Mutating a minibinder against mouse TBCCD1

The starting design is an 84-residue minibinder against the C-CAP/cofactor C-like domain of mouse TBCC domain-containing protein 1. Plausible as they may be, all structures and binding effects here are computed, not measured.

Target: PRLHRIVVMSQVYKQTLAKSSETLVGAHVRAHRCSESFIYLLSPLRSMTIEKCRNSTFVLGPVETTLHLHDCENLKVIAVCHRLSISSTTSCTFHIMTPSRPLILSGNQTVTFAPFHTHYPMLEDHMARTGL

Starting design: GYYRYDNVRVVLPKDEEITVEASEGVEASLERLSDYPSEDGSEPPKEALFKLIVDIPKDWKGRVALDFYPSKGGKQPLLSIEIN

Predicted structure:
């Protein structure tokens, strides 16, 4: 049987973190309490949750299932994903390509949607691997 | 009566008329706020930041769907969102 890894990043602070390792491929990823950081996770992901993060930029490989934000402030999120849901955020900007309608739940203020224009060398391959 | 929801901003082409299609009974409009900087710093910017204003009937139930269409030539929305 296939197992999906769970990868947790907590309290990343004032860092530029870039990962494209095999451990992220198909992983359920959670970023928690990160701030003032640039976080690049350039592998195809199973899911992504960004929670209690502030003043940061996330650049993600394609998210096969759900990208979810909760309790975040002043984030820039760049991703291709199957679904996006957003709750309790303030001043967040989403550069998203998705086949669904992003769902804006309660508690949000000043949510910005902008076009997805970003590229990295493996993007097309990763999109193919996630059905995006 | 209506409740006004104005918590959303959208970045759209500034030199093209954009039609916002909303759930039946919901009214939506766009208010241009500013130019939106190009990712590569090139000038002049081709996109603008808009405030999305949604007037939702007080007795509305469920989600509000919004689709943003380019001028008459386009058949696919530039952006689609849902508010719950």
């Amino acid at each position: 049987p296939r197992l999906h890894r769970i990868v947790v990043m907590s309290q990343v602070y004032k860092q530029t973190l870039a990962k494209s390792s095999e451990t992220l491929v198909g992983a359920h990823v959670r970023a928690h309490r990160c701030s003032e950081s640039f976080i690049y996770l350039l592998s195809p992901l199973r899911s992504m949750t960004i929670e209690k993060c502030r003043n940061s930029t996330f650049v993600l490989g394609p998210v096969e299932t759900t990208l979810h934000l909760h309790d975040c402030e002043n984030l820039k999120v760049i991703a291709v994903c199957h679904r996006l849901s957003i709750s309790s955020t303030t001043s967040c900007t989403f550069h998203i390509m998705t086949p669904s309608r992003p769902l804006i739940l309660s508690g949000n203020q000043t949510v910005t949607f902008a076009p997805f224009h970003t590229h990295y060398p493996m993007l097309e391959d990763h999109m193919a691997r996630t059905g995006l | 009566g209506y409740y006004r929801y104005d918590n959303v901003r959208v970045v759209l082409p500034k030199d093209e008329e954009i039609t916002v299609e909303a759930s039946e009974g919901v009214e939506a409009s766009l208010e241009r706020l500013s130019d939106y900087p190009s990712e590569d710093g090139s000038e002049p910017p081709k996109e603008a930041l808009f405030k999305l204003i949604v007037d939702i009937p007080k007795d509305w139930k469920g989600r509000v769907a919004l689709d943003f269409y380019p001028s008459k030539g386009g058949k696919q929305p530039l952006l689609s969102i849902e508010i719950n």

Two binder strands pair with the target through backbone hydrogen bonds. Along one, binder Asn7, Arg9 and Val11 bond to target Thr110, Val111 and Phe113. Along the other, binder Glu82 and Asn84 bond to a target loop at Pro102 and Ile104. Binder Val8, Leu79 and Ile81 gather around target Phe113, and binder Asp67 forms a salt bridge with target Arg101. This design is the first baseline.

Round 1 combines R9E, D67E, S80D and N84L. In the baseline, Arg9 lies against target Thr112, Asp67 and Ser80 meet target Arg101, and Asn84 touches target Leu105. The set is worth a look, because it is predicted to impair binding severely. No reliable pose emerges, so contacts cannot explain the loss, and no single mutation can be blamed. The baseline stays.

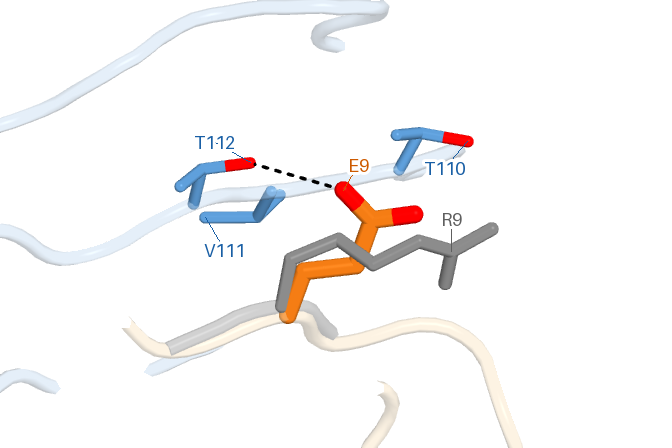
R9E with target Thr110, Val111 and Thr112, showing the old side chain in gray, the new one in orange and target residues in blue. Only one of the repeated predictions is pictured each time, with dashes for its possible hydrogen bonds; the text counts only contacts that most of the models share.

Round 2 tries N7Y and V11M. Binder Asn7 hydrogen-bonds to the backbone of target Asn108 and touches Gln109, while binder Val11 rests on target Ala114 and Pro115. If both are introduced, predicted binding will probably weaken. The binder docks differently: its Tyr7 only grazes target Arg101 and Pro102, and its Met11 pairs with target Ile104 beside Leu105 and Ser106. The original residues may help locate this strand, and both stay.

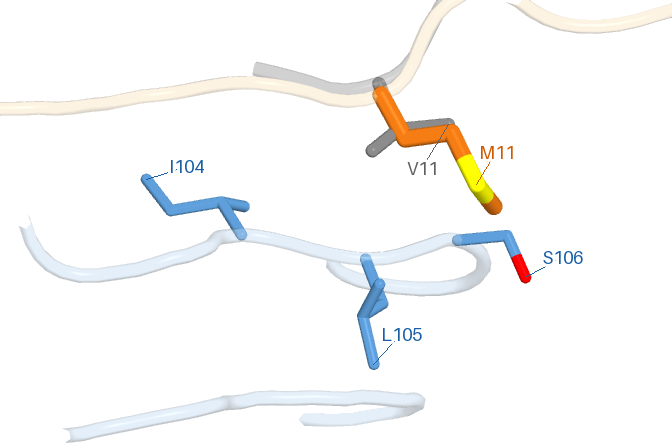
V11M with target Ile104, Leu105 and Ser106, the old binder overlaid on the new pose.

Round 3 makes V11W and E82L. Binder Val11 sits on target Ala114 and Pro115, and binder Glu82 lies across target Arg101 and Leu103. Per the modelling, the pair appears to boost binding, and it becomes the baseline. Both positions keep their backbone bonds. Trp11 touches target Ala114 but not Pro115, and Leu82 has the same neighbours as the glutamate. Binder Arg9 gains target Thr110, while binder Glu39 leaves target His117. These contacts do not readily explain the gain.

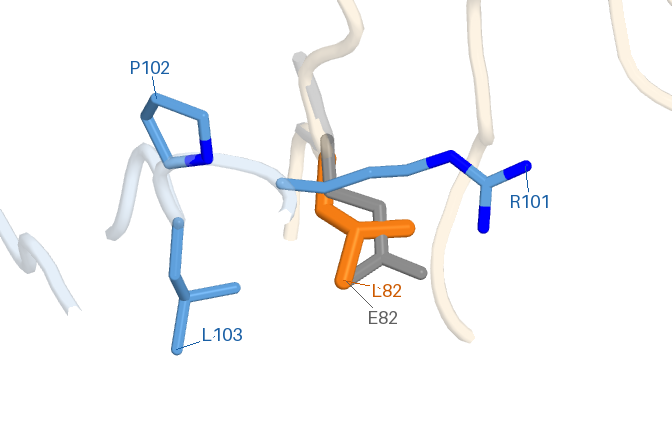
E82L with target Arg101, Pro102 and Leu103.

Round 4 brings N7S, R9N, S80I and I81E. Binder Asn7 and Arg9 follow the target from Asn108 to Phe113, binder Ser80 touches target Arg101, and binder Ile81 sits among target Pro102, Ile104 and Phe113. The combination deserves a look, because it sharply impairs predicted binding. Ser7 and Asn9 keep their backbone pairing, but the other binder strand slips by one residue: Ile80 takes the hydrophobic site, and Glu81 takes over the bonds of position 82. The slip plausibly avoids burying a charge. None of the four is kept.

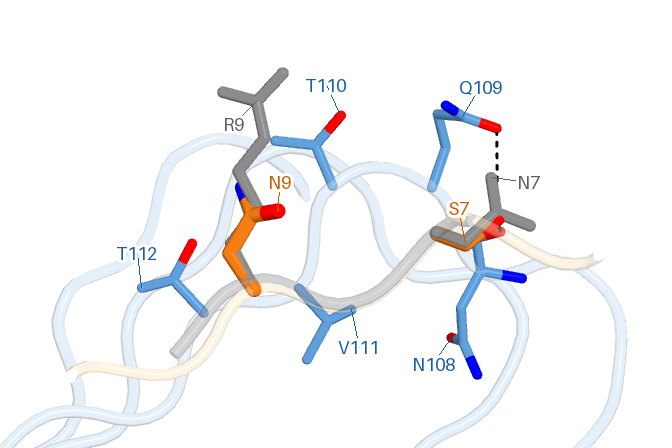
N7S and R9N with the target stretch from Asn108 to Thr112.

Round 5 tests L82E, reverting the leucine that lies on target Arg101 and Leu103. If the glutamate returns, binding is expected to stay about the same. Its contacts match those of the leucine, though binder Arg63 now comes near the like charge of target Arg83. This suggests that V11W supplies most of the gain in round 3. The baseline keeps Leu82.

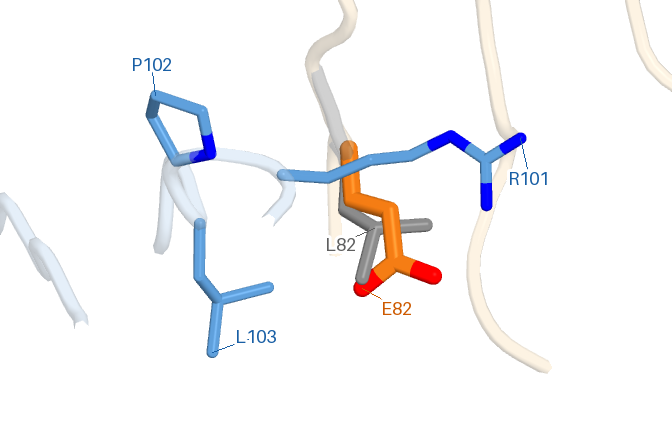
L82E with target Arg101, Pro102 and Leu103.

Round 6 makes Y5L, in the binder's first strand, where the tyrosine only brushes target Ile104. By the calculation, the mutation appears to compromise binding. Leu5 has no lasting target contact, binder Asn7 loses target Gln109, and binder Ile81 loses target Pro102. The aromatic ring may support the interface indirectly, by bracing its neighbours. Tyr5 stays.

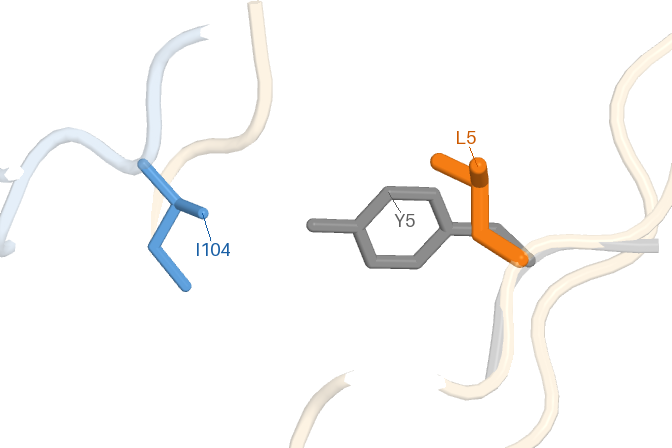
Y5L with target Ile104.

Round 7 tries R63Y, at a binder loop residue that leans on target Leu103. It is worth noting, because it is predicted to impair binding slightly. Tyr63 still reaches that leucine, but binder Ala65 loses target Arg101 and binder Asn84 loses target Leu105. Other contacts form, including a hydrogen bond from binder Arg9 to target Thr110, so the small cost has no clear cause. Arg63 stays.

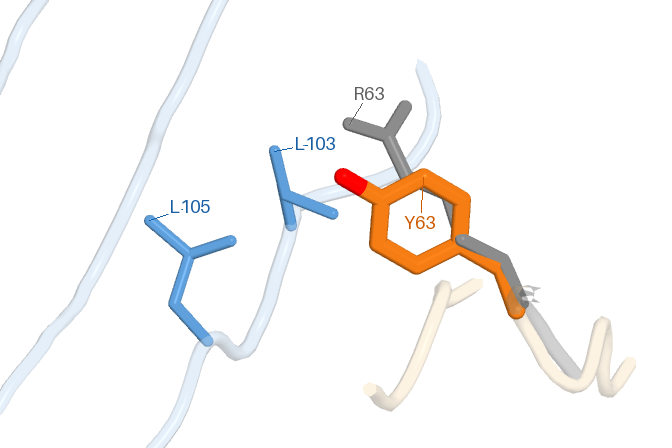
R63Y with target Leu103 and Leu105.

Round 8 puts N84F at the binder's C-terminus, where the asparagine pairs with target Ile104 and touches Leu105. If it is introduced, binding is predicted to weaken. Phe84 keeps both interactions, so the contacts offer no explanation. Perhaps the large ring adds hydrophobic surface that the target cannot cover. The mutation is dropped.

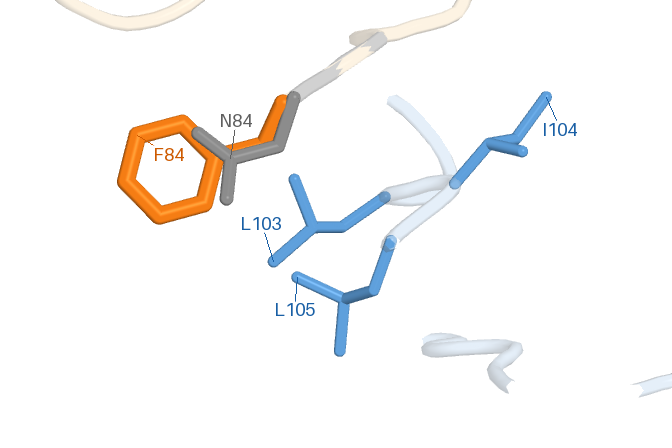
N84F with target Leu103, Ile104 and Leu105.

Round 9 pairs I81L with L82E. Binder Ile81 nestles among target Pro102, Ile104 and Phe113, and binder Leu82 lies on target Arg101 and Leu103. Per the prediction, the pair appears neutral. Both new residues keep those partners. Binder Val8 gains target Ile104 and Val111, while binder Leu79 leaves target Phe113. The hydrophobic cluster seems able to resettle around an aliphatic side chain of equal size. The baseline is unchanged.

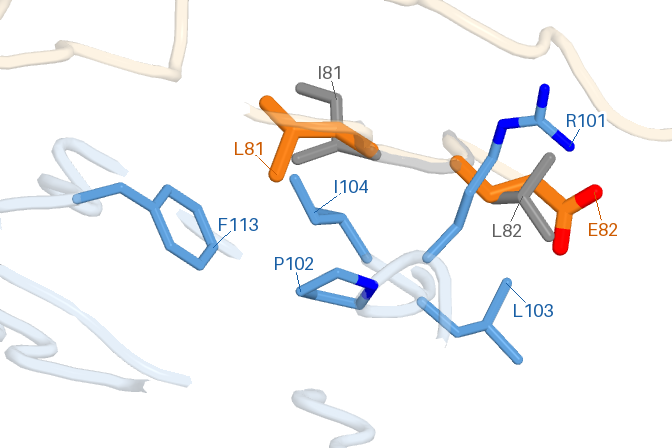
L82E and I81L with target Arg101, Pro102, Leu103, Ile104 and Phe113.

Round 10 makes V8W and I81W. Both old residues touch target Phe113, and the isoleucine also meets target Pro102 and Ile104. The pair merits a look, because it greatly impairs modelled binding. The binder finds no dependable placement. Two indole rings probably overfill the space around one phenylalanine, though neither is tested alone. Both are discarded.

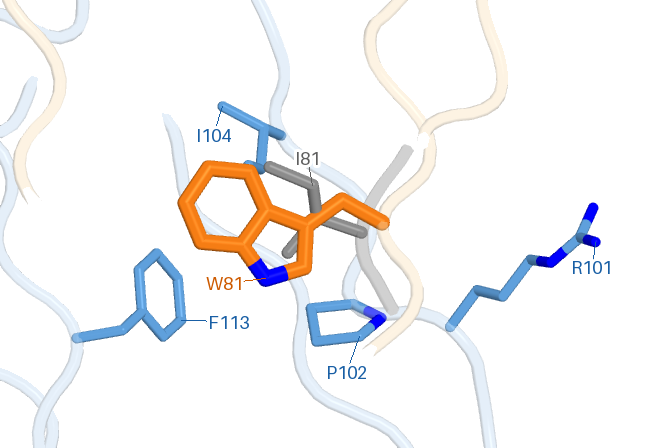
I81W with target Arg101, Pro102, Ile104 and Phe113.

Round 11 combines N7I, V8W, S80D and L82F. In the baseline, Asn7 bonds to target Asn108, Val8 touches target Phe113, and Ser80 and Leu82 both meet target Arg101. If these four go in, binding is expected to weaken drastically. The pose is too uncertain to read. V8W and S80D each recur from an earlier large loss, which makes them suspects without isolating either. The baseline stands.

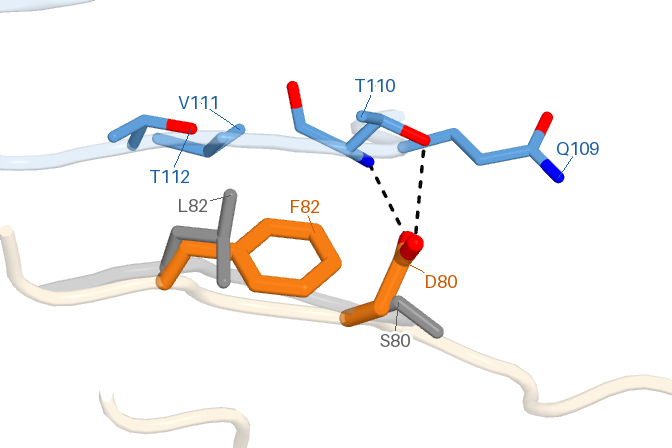
L82F and S80D with target Gln109 through Thr112, the old binder overlaid on the new pose.

Round 12 tries N84V, again replacing the asparagine beside target Ile104 and Leu105. As modelled, it appears neutral. Val84 keeps those contacts and adds target Leu103, while binder Ala65 loses target Arg101. The terminus seems to tolerate a compact hydrophobic residue better than an aromatic one. The baseline retains Asn84.

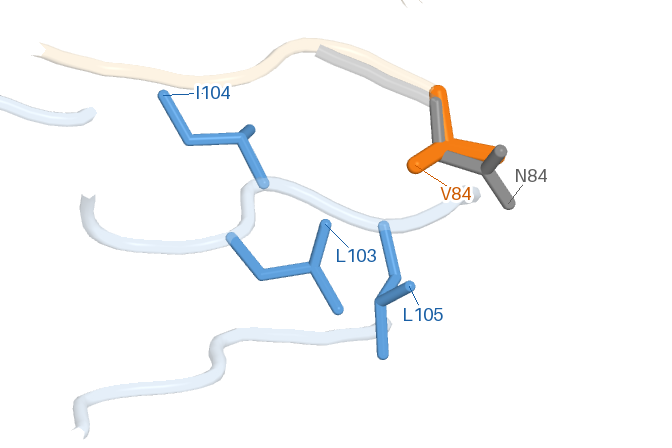
N84V with target Leu103, Ile104 and Leu105.

Round 13 makes S80Y, where the serine sits against target Arg101. It is worth a look, because it is predicted to impair binding badly. Tyr80 hydrogen-bonds to the backbone of target Thr98 and spreads over Pro99, Ser100 and Arg101, while binder Glu47 loses target Pro115. More local contact need not help: the bulky ring may lever the binder away from its seat elsewhere. Ser80 stays.

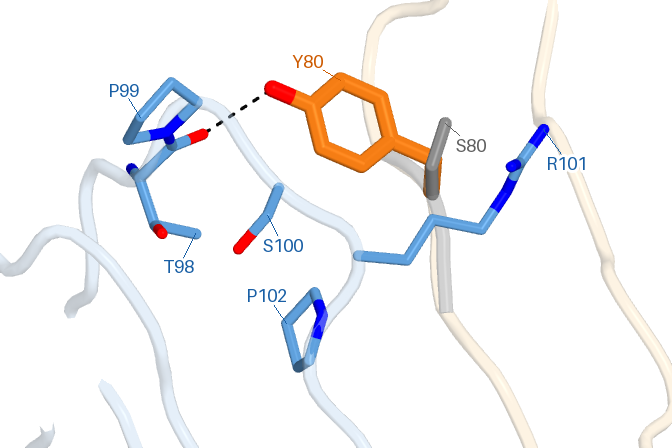
S80Y with the target stretch from Thr98 to Pro102.

Round 14 brings R9N, W11V, A65L and L82E. In the baseline, Arg9 touches target Thr110 and Thr112, Trp11 touches target Ala114, and Ala65 and Leu82 meet target Arg101. If the set is introduced, binding is predicted to improve, so all four enter the baseline. Asn9 keeps the strand pairing, Val11 regains target Pro115, and Leu65 and Glu82 both lie against target Arg101. Binder Val8 also reaches target Ile104. Two mutations are reversions, leaving only R9N and A65L to distinguish this design from the start. Leucine may cover the target arginine's aliphatic stem better than alanine, but the credit cannot be divided.

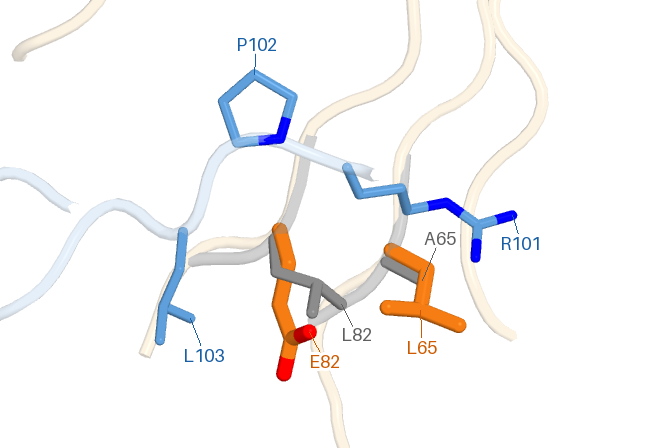
L82E and A65L with target Arg101, Pro102 and Leu103.

Round 15 tries V10L, E47Y, L65A and I81L. Binder Val10 skims target Phe113, and binder Glu47 hardly reaches target Pro115 and His117. Binder Leu65 covers target Arg101, and binder Ile81 meets target Pro102, Ile104 and Phe113. Per the computation, the set appears neutral. Leu10 now rests on target Phe113 as binder Leu79 leaves it, Tyr47 settles on target Pro115, and Ala65 and Leu81 keep their predecessors' partners. Gains and losses may be cancelling. Nothing is carried forward.

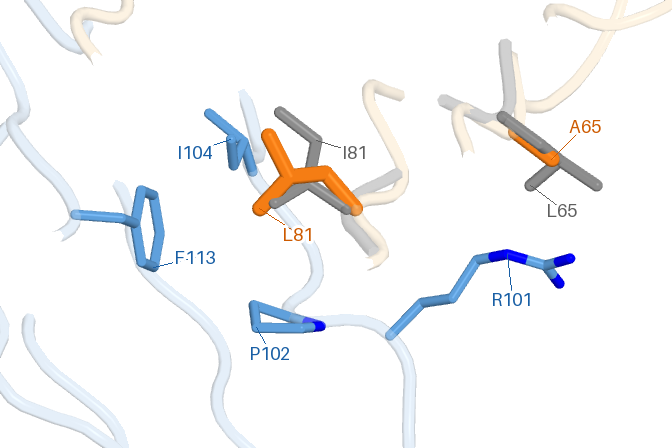
I81L and L65A with target Arg101, Pro102, Ile104 and Phe113.

Round 16 makes L65Q, replacing the leucine on target Arg101. It is of interest because it leaves predicted binding about where it was. Gln65 still lies along the arginine and adds a hydrogen bond to it. An exposed hydrogen bond competes with water, which may be why it brings no net benefit. The baseline keeps Leu65.

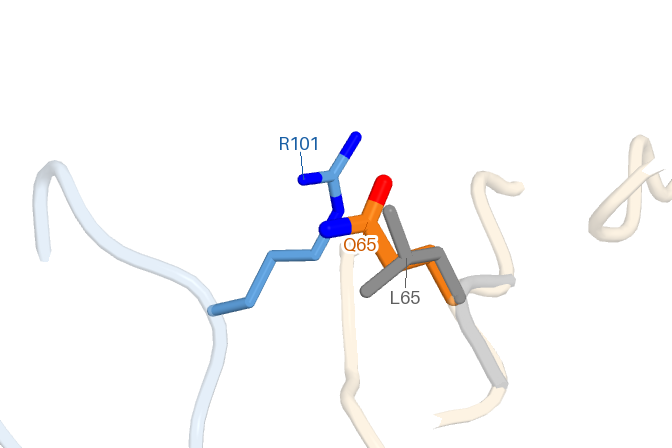
L65Q with target Arg101.

Round 17 tests E47Y alone, where the glutamate makes only glancing contact with target Pro115 and His117. If it is introduced, binding is predicted to improve, and it joins the baseline. Tyr47 lies against both target residues, although binder Asn84 loses target Leu105. An aromatic face suits proline and histidine rings, which likely explains the gain. The other mutations of round 15, taken together, seem to mask this benefit.

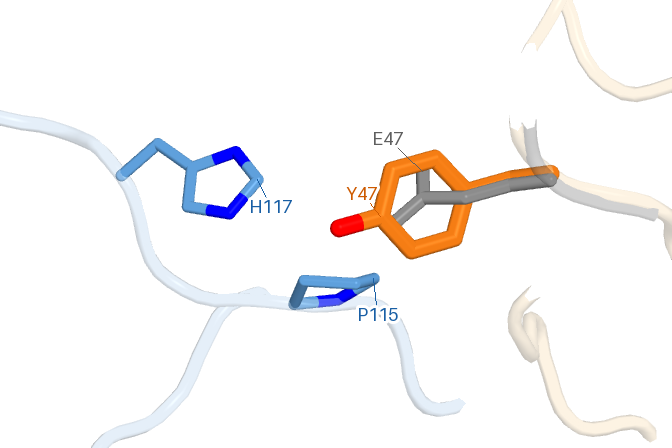
E47Y with target Pro115 and His117.

The best design overall carries R9N, E47Y and A65L. It is predicted to bind far better than the start, with a confidently modelled interface that also includes a salt bridge from binder Glu39 to target Lys76.

Final design: GYYRYDNVNVVLPKDEEITVEASEGVEASLERLSDYPSEDGSEPPKYALFKLIVDIPKDWKGRVLLDFYPSKGGKQPLLSIEIN

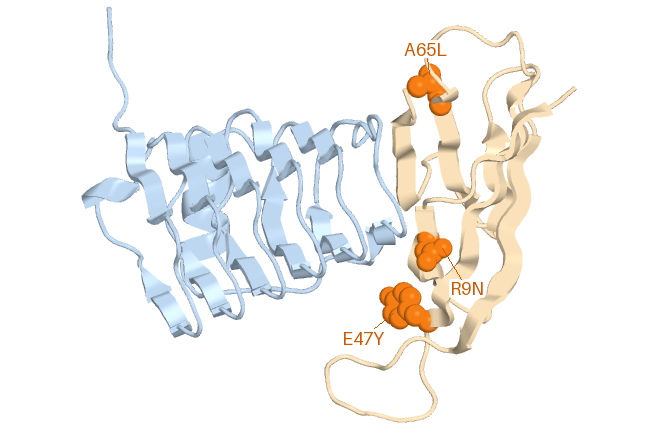
The whole final complex, with the target in pale blue, the binder in pale orange and side chains that differ from the start as orange spheres.

For this target, the predictions favor two binder strands held in register by backbone hydrogen bonds, through positions 7, 9 and 11 on one side and 82 and 84 on the other. Several of these side chains can vary: glutamate or leucine serves at 82, and asparagine or valine at 84. Binder Asn7, with its extra bond to target Asn108, seems worth keeping. Between the strands, target Pro102, Ile104 and Phe113 suit moderately sized aliphatic residues, supplied by binder Val8, Leu79, Ile81 and Ile83.

Around target Arg101, the favored binder arrangement is an acidic Asp67, a small Ser80, and leucine or glutamine at 65. Target Pro115 and His117 are best served by tyrosine at binder position 47, and binder Tyr5 is preferred to leucine despite its minimal contact. The predictions argue against aromatic residues at binder positions 80 and 84, and mildly against tyrosine at 63. On evidence from combined mutations only, they also discourage tryptophan at 8 or 81 and an acidic residue at 80 or 81.